# Mutating a nanobody against ribosomal protein bS6

The starting design was a 112-residue nanobody set against the β-sheet and adjoining loops of small ribosomal subunit protein bS6 from Bacillota.

Target sequence: MRNYELLYIVKPTLDDEAREATLNKIKDIITSANGEVGEVDVWGSRKLAYPIQKFRDGVYTLVNFKADVDFPKELDRRLKIAEDVIRHVIVAQDEK

Starting nanobody: EVQLVESGGGLVQAGGSLRLSCVASGITDPLKAMAWYRQPPGNERDWVATIIRDYTKYADSVKGRFTVSRDNAKNTLYLQMNSLEPEDTATYYCWDMKRDIWGQGTLVTVSS

Backbone model:
Amino acid sequence: MRNYELLYIVKPTLDDEAREATLNKIKDIITSANGEVGEVDVWGSRKLAYPIQKFRDGVYTLVNFKADVDFPKELDRRLKIAEDVIRHVIVAQDEK
Amino acid sequence: EVQLVESGGGLVQAGGSLRLSCVASGITDPLKAMAWYRQPPGNERDWVATIIRDYTKYADSVKGRFTVSRDNAKNTLYLQMNSLEPEDTATYYCWDMKRDIWGQGTLVTVSS
């Protein structure tokens, strides 16, 4: 089990319920793989580093989680096809 | 109050190098997610590079020539710029993505 951070960005057009549903789906993907969801930090609306699909803004959320070293590849795959997630990055945290 | 101050800009010949610094003040936690943008004269700000912990990503136009790094002990973000071209002339800004704070910018001029 290693520590990871997921930073994901959803369409700015989602309402609160849709954003919460997306977060819950991500949590379920992690826990279904025997991962552990840690701190969730919603940053809010921010400009994108570069425009994506005509969006200039997105809603950023950071999710800390623990999982096996093979799992981040599966999470990456799931997020790439998620309709409402316009960008994401998964970063391994350094131990110590 | 959190502030970002860029420095290290100046006039340089094409092919030269510069290292920009972005020093954060008023911060009580480490810089985690940062980016560099640049604004060429008469144009909009363009993305240059992003760093999130150890993850880095670069615009195609600077890939292989620019390197972003961070020194958390100094609350400082760096941009090492090598093999500079006249097209790199711009005001360079650092951006704290979580706090949504921008610096004032530092001018880089690359002459032929």

All structures and binding changes were computed from modelled interfaces, and none was measured. Residues are numbered sequentially along each chain, without an antibody numbering scheme.

In the nanobody, Lys32 (CDR1) and Arg53 (CDR2) formed salt bridges with target Glu5, while Tyr55 (CDR2) lay against target Val89 and Val91. Lys98 (CDR3) paired with target Asp41 and rested on target Trp43. Framework residues Tyr37 and Trp47 met the target loop spanning Leu48 to Tyr50. Each variant was built on the baseline, the best design up to that point, and compared with it.

## 1. D100E

The binder bearing D100E was predicted to hold the target far less well than the baseline. Asp100 in CDR3 had rested against target Arg46, but the glutamate variant could not be placed reliably. The charge was unchanged, which suggested that this position tolerated extra length poorly.

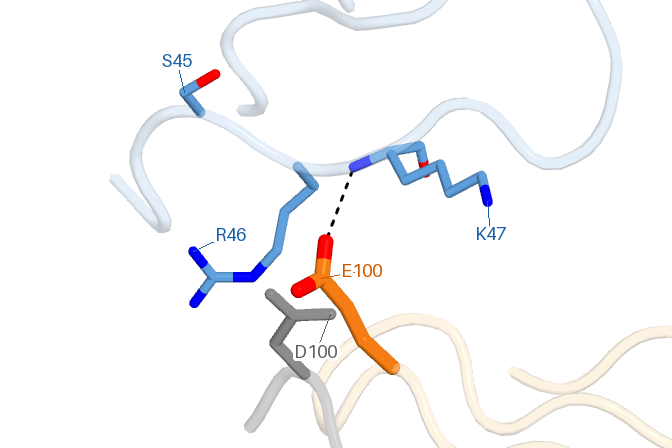
D100E near target Ser45, Arg46 and Lys47, with the old side chain gray, the new one orange and target residues blue. The close-ups each come from a single predicted structure, whose polar contacts are dashed; some don't hold up in repeat predictions, and the text doesn't count them.

## 2. A33Y, Y55A, D100Y

For A33Y, Y55A and D100Y together, the predicted effect on binding was unfavorable. No dependable arrangement emerged. Tyrosines added bulk where Ala33 had met target Trp43 and Asp100 had met target Arg46, while Y55A removed the ring covering target Val89 and Val91. Any of the three could have been responsible.

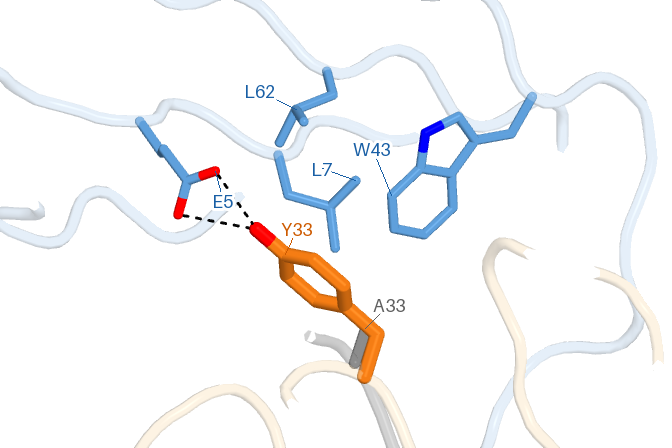
A33Y beside target Glu5, Leu7, Trp43 and Leu62.

## 3. D54Y, K57F, K98Y

Given D54Y, K57F and K98Y, the variant was expected to fall far short of the baseline in binding. Its position was unresolved. The CDR2 mutations removed charges lying near like charges on the target, but Lys57 had also hydrogen-bonded to target Tyr50. Tyrosine at 98 could not reproduce the salt bridge to target Asp41, a plausible cost.

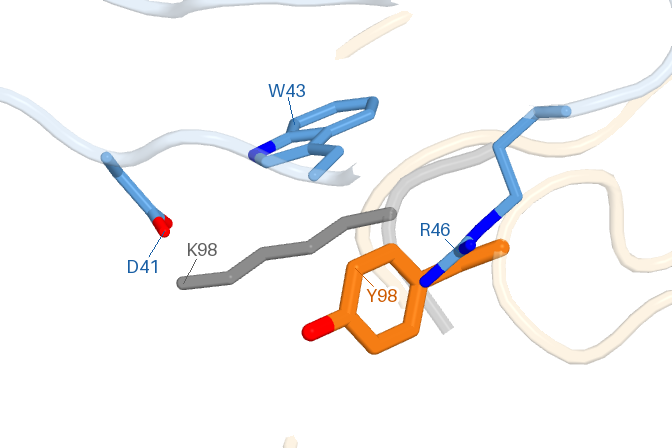
K98Y beside target Asp41, Trp43 and Arg46.

## 4. R53F, K98M

R53F with K98M was predicted to be highly detrimental to binding. Arg53 and Lys98 had paired with target Glu5 and Asp41, respectively. Their neutral replacements could form neither salt bridge, which may explain why the model found no settled complex.

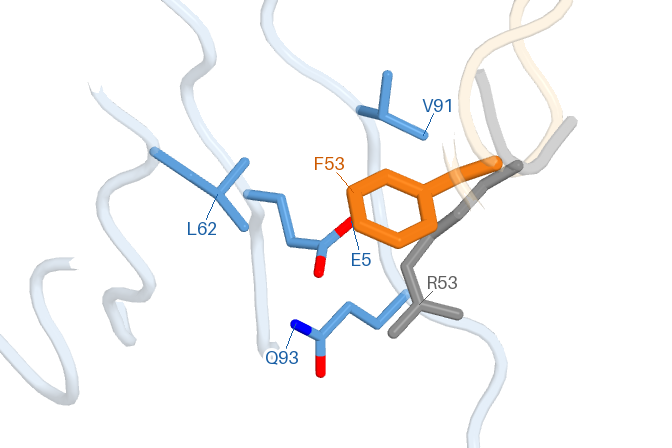
R53F, overlaid on the baseline pose, near target Glu5, Leu62, Val91 and Gln93.

## 5. R53I

For R53I alone, the prediction was weaker binding. Arg53 had lain along target Val91 and Gln93 and paired with Glu5. The isoleucine variant had no reliable placement, suggesting that this particular baseline depended on the arginine's charge or reach.

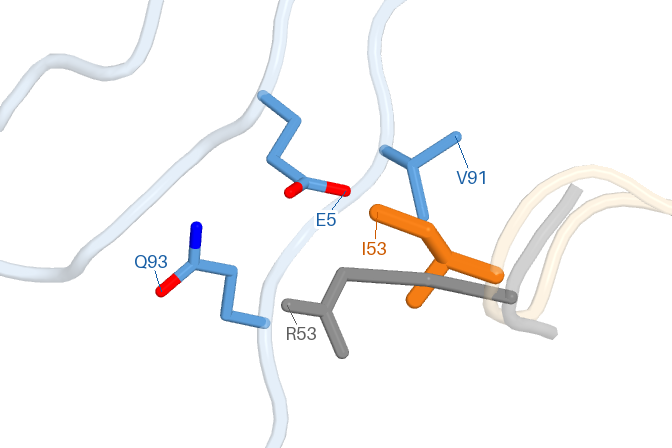
R53I, overlaid on the baseline pose, near target Glu5, Val91 and Gln93.

## 6. Y55L, K98V

Carrying Y55L and K98V, the binder formed a much weaker predicted interaction than the baseline. Its orientation was uncertain. Leucine offered target Val89 and Val91 less surface than tyrosine, and valine lacked both the charge to pair with target Asp41 and lysine's length for lying across Trp43.

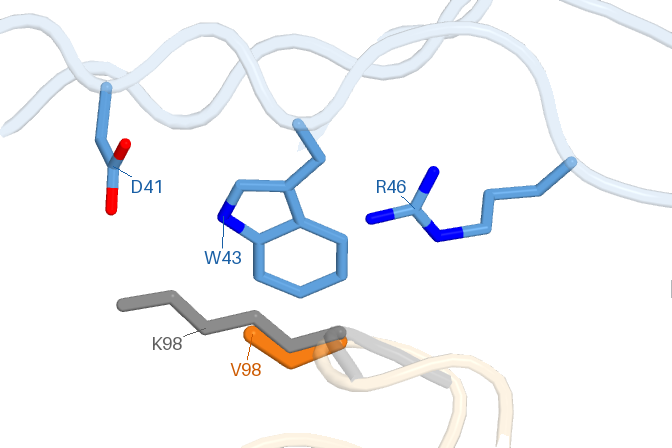
K98V, overlaid on the baseline pose, near target Asp41, Trp43 and Arg46.

## 7. I52Y, K98L, D100K

The binder bearing I52Y, K98L and D100K was predicted to bind far worse than the baseline. No trustworthy complex resulted. Ile52 had only grazed target Leu7, Val89 and Val91, so tyrosine's fit there was unknown. The other mutations removed the charge facing target Asp41 and put a potentially repulsive one beside target Arg46.

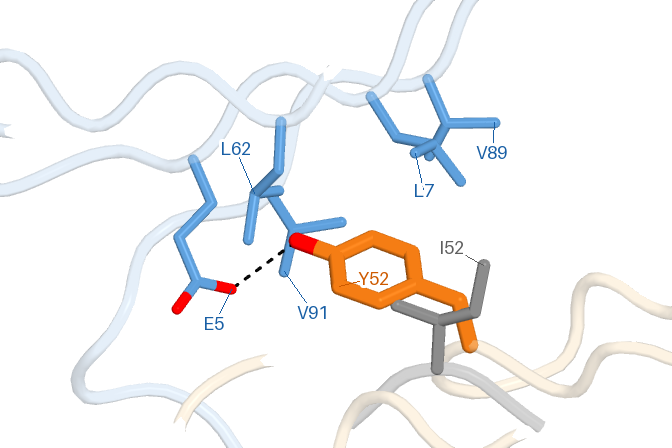
I52Y near target Glu5, Leu7, Leu62, Val89 and Val91.

## 8. A33H

For A33H, the predicted effect on binding was favorable. Alanine had contacted only target Trp43. Histidine kept that contact and also reached target Glu5, lying against it and forming a hydrogen bond, while the binder's Lys32 lost its salt bridge to that glutamate. A compact, polar ring seemed well suited to a site between an aromatic residue and an acid. This variant became the baseline.

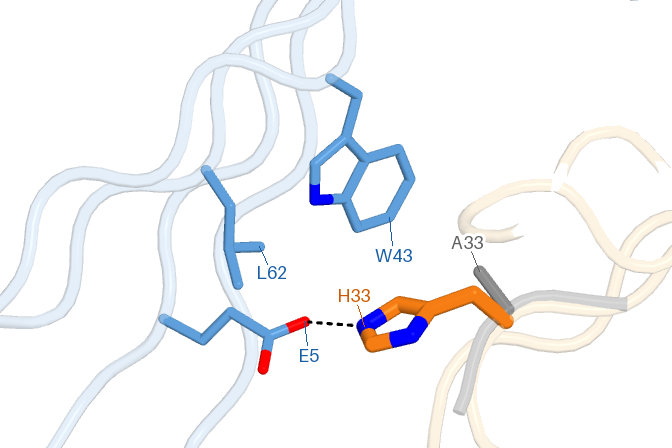
A33H beside target Glu5, Trp43 and Leu62.

## 9. R53I, D54T, K98R

Given R53I, D54T and K98R, the variant was expected to surpass the baseline in binding. Ile53 gave up the salt bridge but still lay against target Glu5 and Val91, and Thr54 brushed Val91. Arg98 preserved the salt bridge to target Asp41, the contact with Trp43 and the backbone hydrogen bond to Arg46.

R53I had been unfavorable on its own. His33, now engaging target Glu5, may have made Arg53 dispensable, although the accompanying mutations could also have compensated. All three were carried forward.

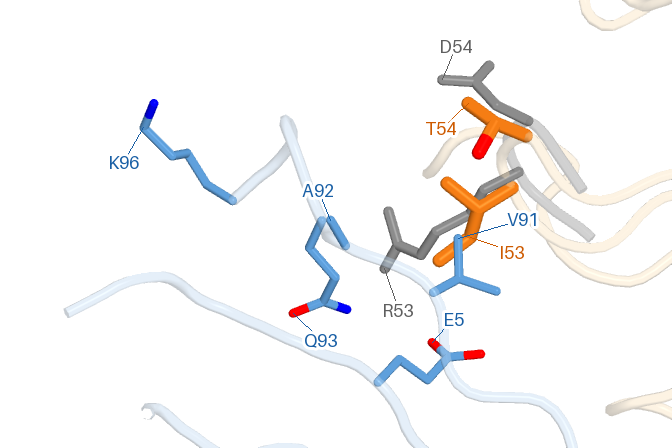
R53I and D54T near target Glu5, Val91, Ala92 and Gln93.

## 10. K32L, T54H

K32L with T54H was predicted to be roughly neutral for binding. Leu32 lost lysine's faint contact with target Gln93, while His54 sat more fully against target Val91, which the binder's Tyr55 also contacted. The added packing brought no evident net benefit, and the baseline was retained.

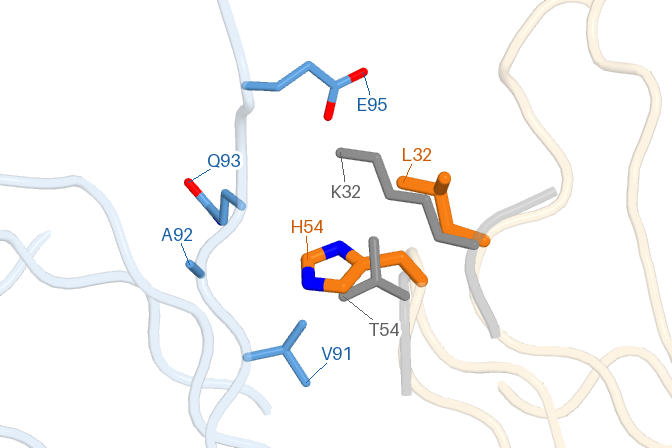
T54H and K32L near target Val91, Ala92, Gln93 and Glu95.

## 11. I52L, R98L, D100W

For I52L, R98L and D100W, the prediction was much weaker binding. The variant could not be positioned with confidence. I52L reshaped a marginal contact, and D100W put a large ring beside target Arg46. R98L removed the charge paired with target Asp41, a feature shared with several earlier variants that fared poorly.

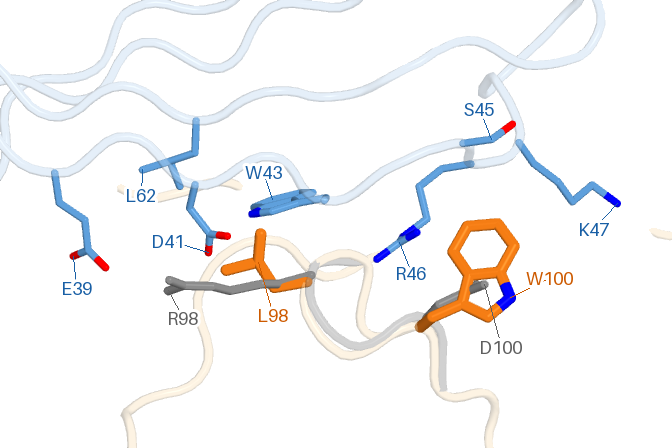
R98L and D100W, overlaid on the baseline pose, near target Glu39, Asp41, Trp43 and Arg46.

## 12. P30S, D100N

Carrying P30S and D100N, the binder formed a stronger predicted interaction than the baseline. Position 30 in CDR1 made no lasting target contact before or after. Asn100 rested against target Arg46 as aspartate had, so that contact did not require a negative charge. The binder's Arg98 gained packing against target Asp41, perhaps through a small loop adjustment. Neither mutation could be credited alone, and both entered the baseline.

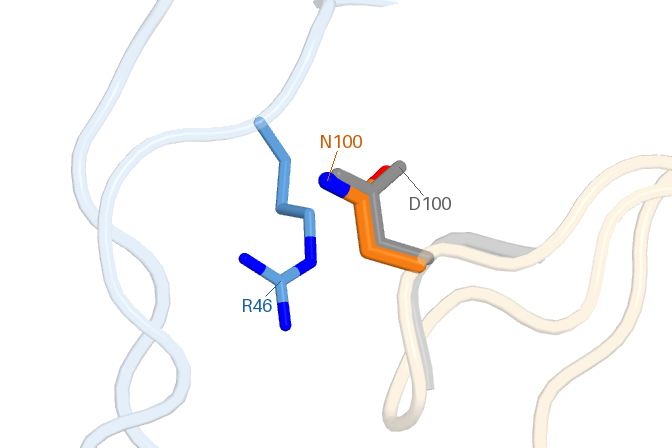
D100N beside target Arg46.

## 13. D29E, K57F

The binder bearing D29E and K57F was predicted to bind less well than the baseline. Position 29 remained out of steady contact. Lys57 had by now only skimmed target Tyr50, whereas Phe57 settled against target Val89, which the binder's Tyr55 no longer contacted. Arg98 also lost a salt bridge that it made to target Glu39 in the baseline, along with its packing against Asp41. These losses apparently outweighed the new hydrophobic contact.

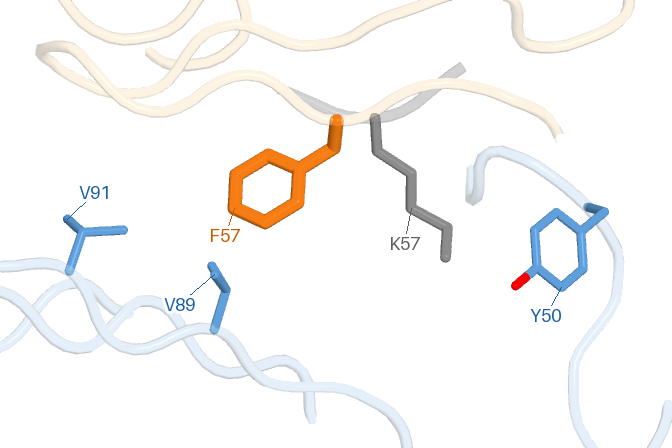
K57F near target Tyr50, Val89 and Val91.

## 14. I52F, K57Y, N100R

For I52F, K57Y and N100R, the predicted effect on binding was strongly unfavorable. No well-defined complex emerged. Aromatic rings replaced two CDR2 residues that had made only light contact, and arginine put a long, positive side chain next to target Arg46. Crowding and repulsion were both possible causes.

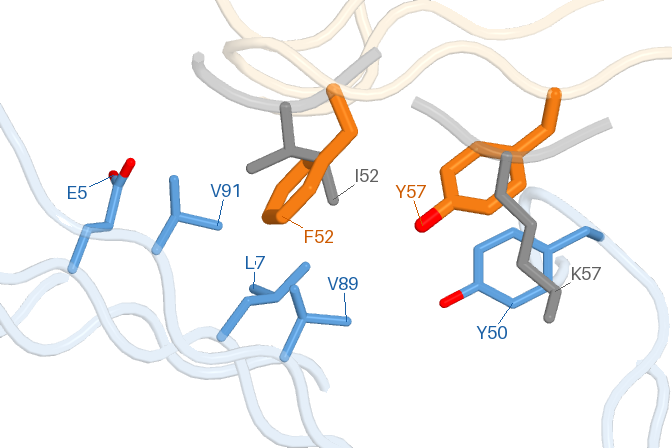
I52F and K57Y near target Glu5, Leu7, Tyr50, Val89 and Val91.

## 15. I53Y, T54M, Y55I

Given I53Y, T54M and Y55I, the variant was expected to fall short of the baseline in binding. Tyr53 added hydrogen bonds to target Glu5 and Gln93, but Met54 made no steady contact and Ile55 only grazed target Val89 and Val91. Despite some gains elsewhere, the binder's His33, Met97 and Arg98 lost packing against target Glu5, Trp43 and Asp41, respectively. The new hydrogen bonds seemed insufficient to offset this loosening.

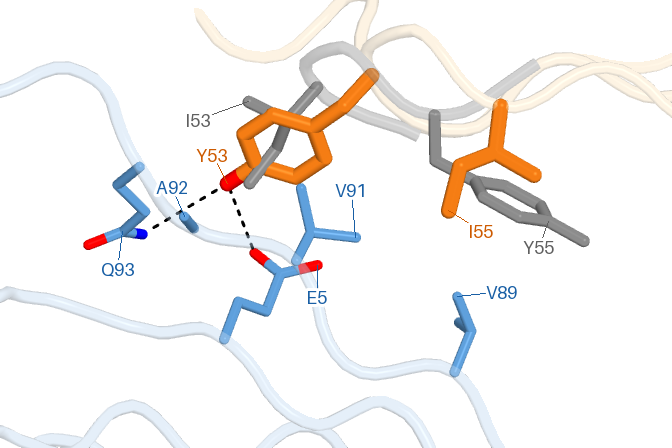
I53Y and Y55I near target Glu5, Val89, Val91 and Gln93.

## 16. H33A, Y55K

H33A with Y55K was predicted to be highly detrimental to binding. The variant had no dependable placement. His33 had hydrogen-bonded to target Glu5 and contacted Trp43 and Leu62, so its reversal probably left the glutamate poorly satisfied now that Arg53 was gone. Y55K also set a charge against the nonpolar target Val89 and Val91.

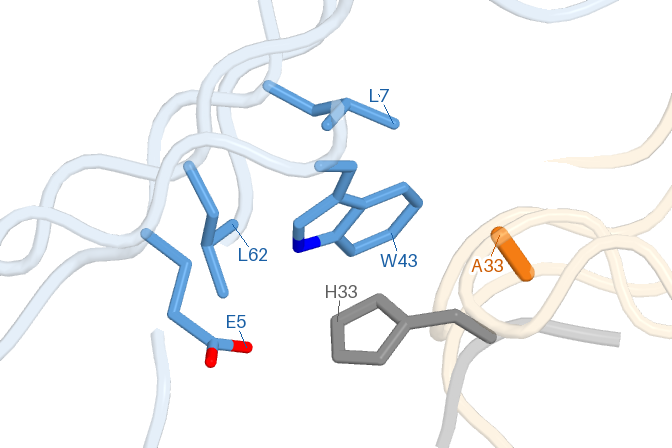
H33A beside target Glu5, Leu7, Trp43 and Leu62.

## 17. Y55I, W95Q, R98K

For Y55I, W95Q and R98K, the prediction was much weaker binding. Ile55 contacted target Val91 but not Val89, which the binder's Ile52 picked up. Trp95 in CDR3 had lain against target Arg46 and Lys47, whereas glutamine made no lasting contact. Lys98 kept the salt bridge to target Asp41 but not the one to Glu39. The combined losses probably accounted for the decline.

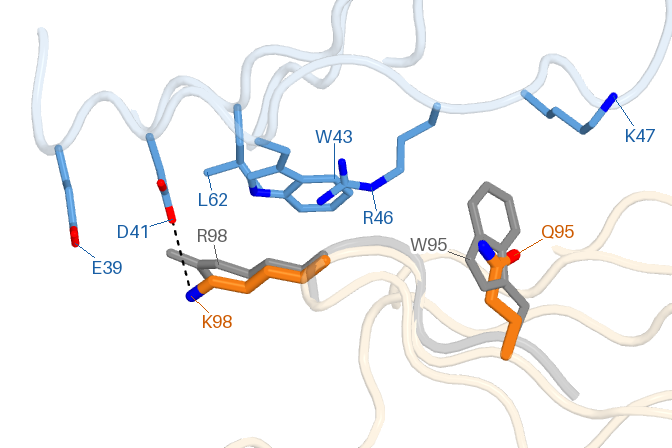
R98K and W95Q near target Glu39, Asp41, Trp43, Arg46 and Lys47.

## The best design and the target's preferences

Variant 12 was the best overall, carrying P30S, A33H, R53I, D54T, K98R and D100N. Its interface was modelled with confidence, and its predicted binding was far better than that of the starting design.

Final nanobody: EVQLVESGGGLVQAGGSLRLSCVASGITDSLKHMAWYRQPPGNERDWVATIIITYTKYADSVKGRFTVSRDNAKNTLYLQMNSLEPEDTATYYCWDMRRNIWGQGTLVTVSS

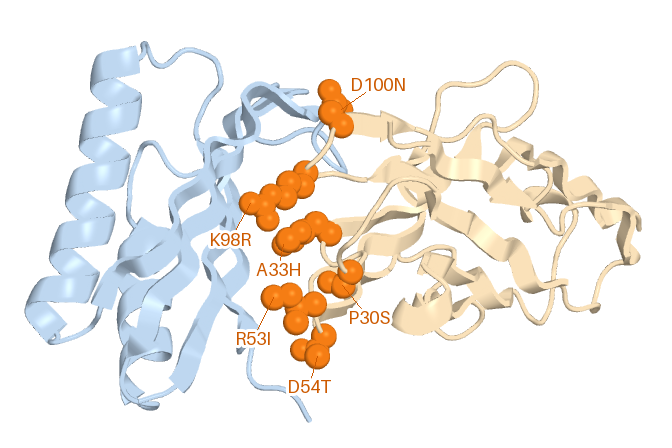
The final complex, with the target pale blue, the binder pale orange and the side chains that differ from the start as orange spheres.

The predictions favored histidine at binder position 33, hydrogen-bonding to target Glu5 while contacting Trp43 and Leu62. This was the only gain isolated to one mutation. They also favored a long, positive side chain at 98, with arginine reaching both target Glu39 and Asp41 across Trp43.

The target's nonpolar patch at Val89 and Val91 was best served by Tyr55, supported by Ile53 in designs that had His33. Binder Trp47 covered target Ala49 and Tyr50, and Trp95 covered Arg46 and Lys47. Target Arg46 also formed backbone hydrogen bonds with binder Met97 and Arg98, and suited a short, polar neighbor at 100.

The predictions argued against uncharged residues at 98, longer side chains at 100, aromatic rings at 52 or 57, and replacement of Tyr55. Most of this evidence came from combined mutations, so the individual penalties remained uncertain.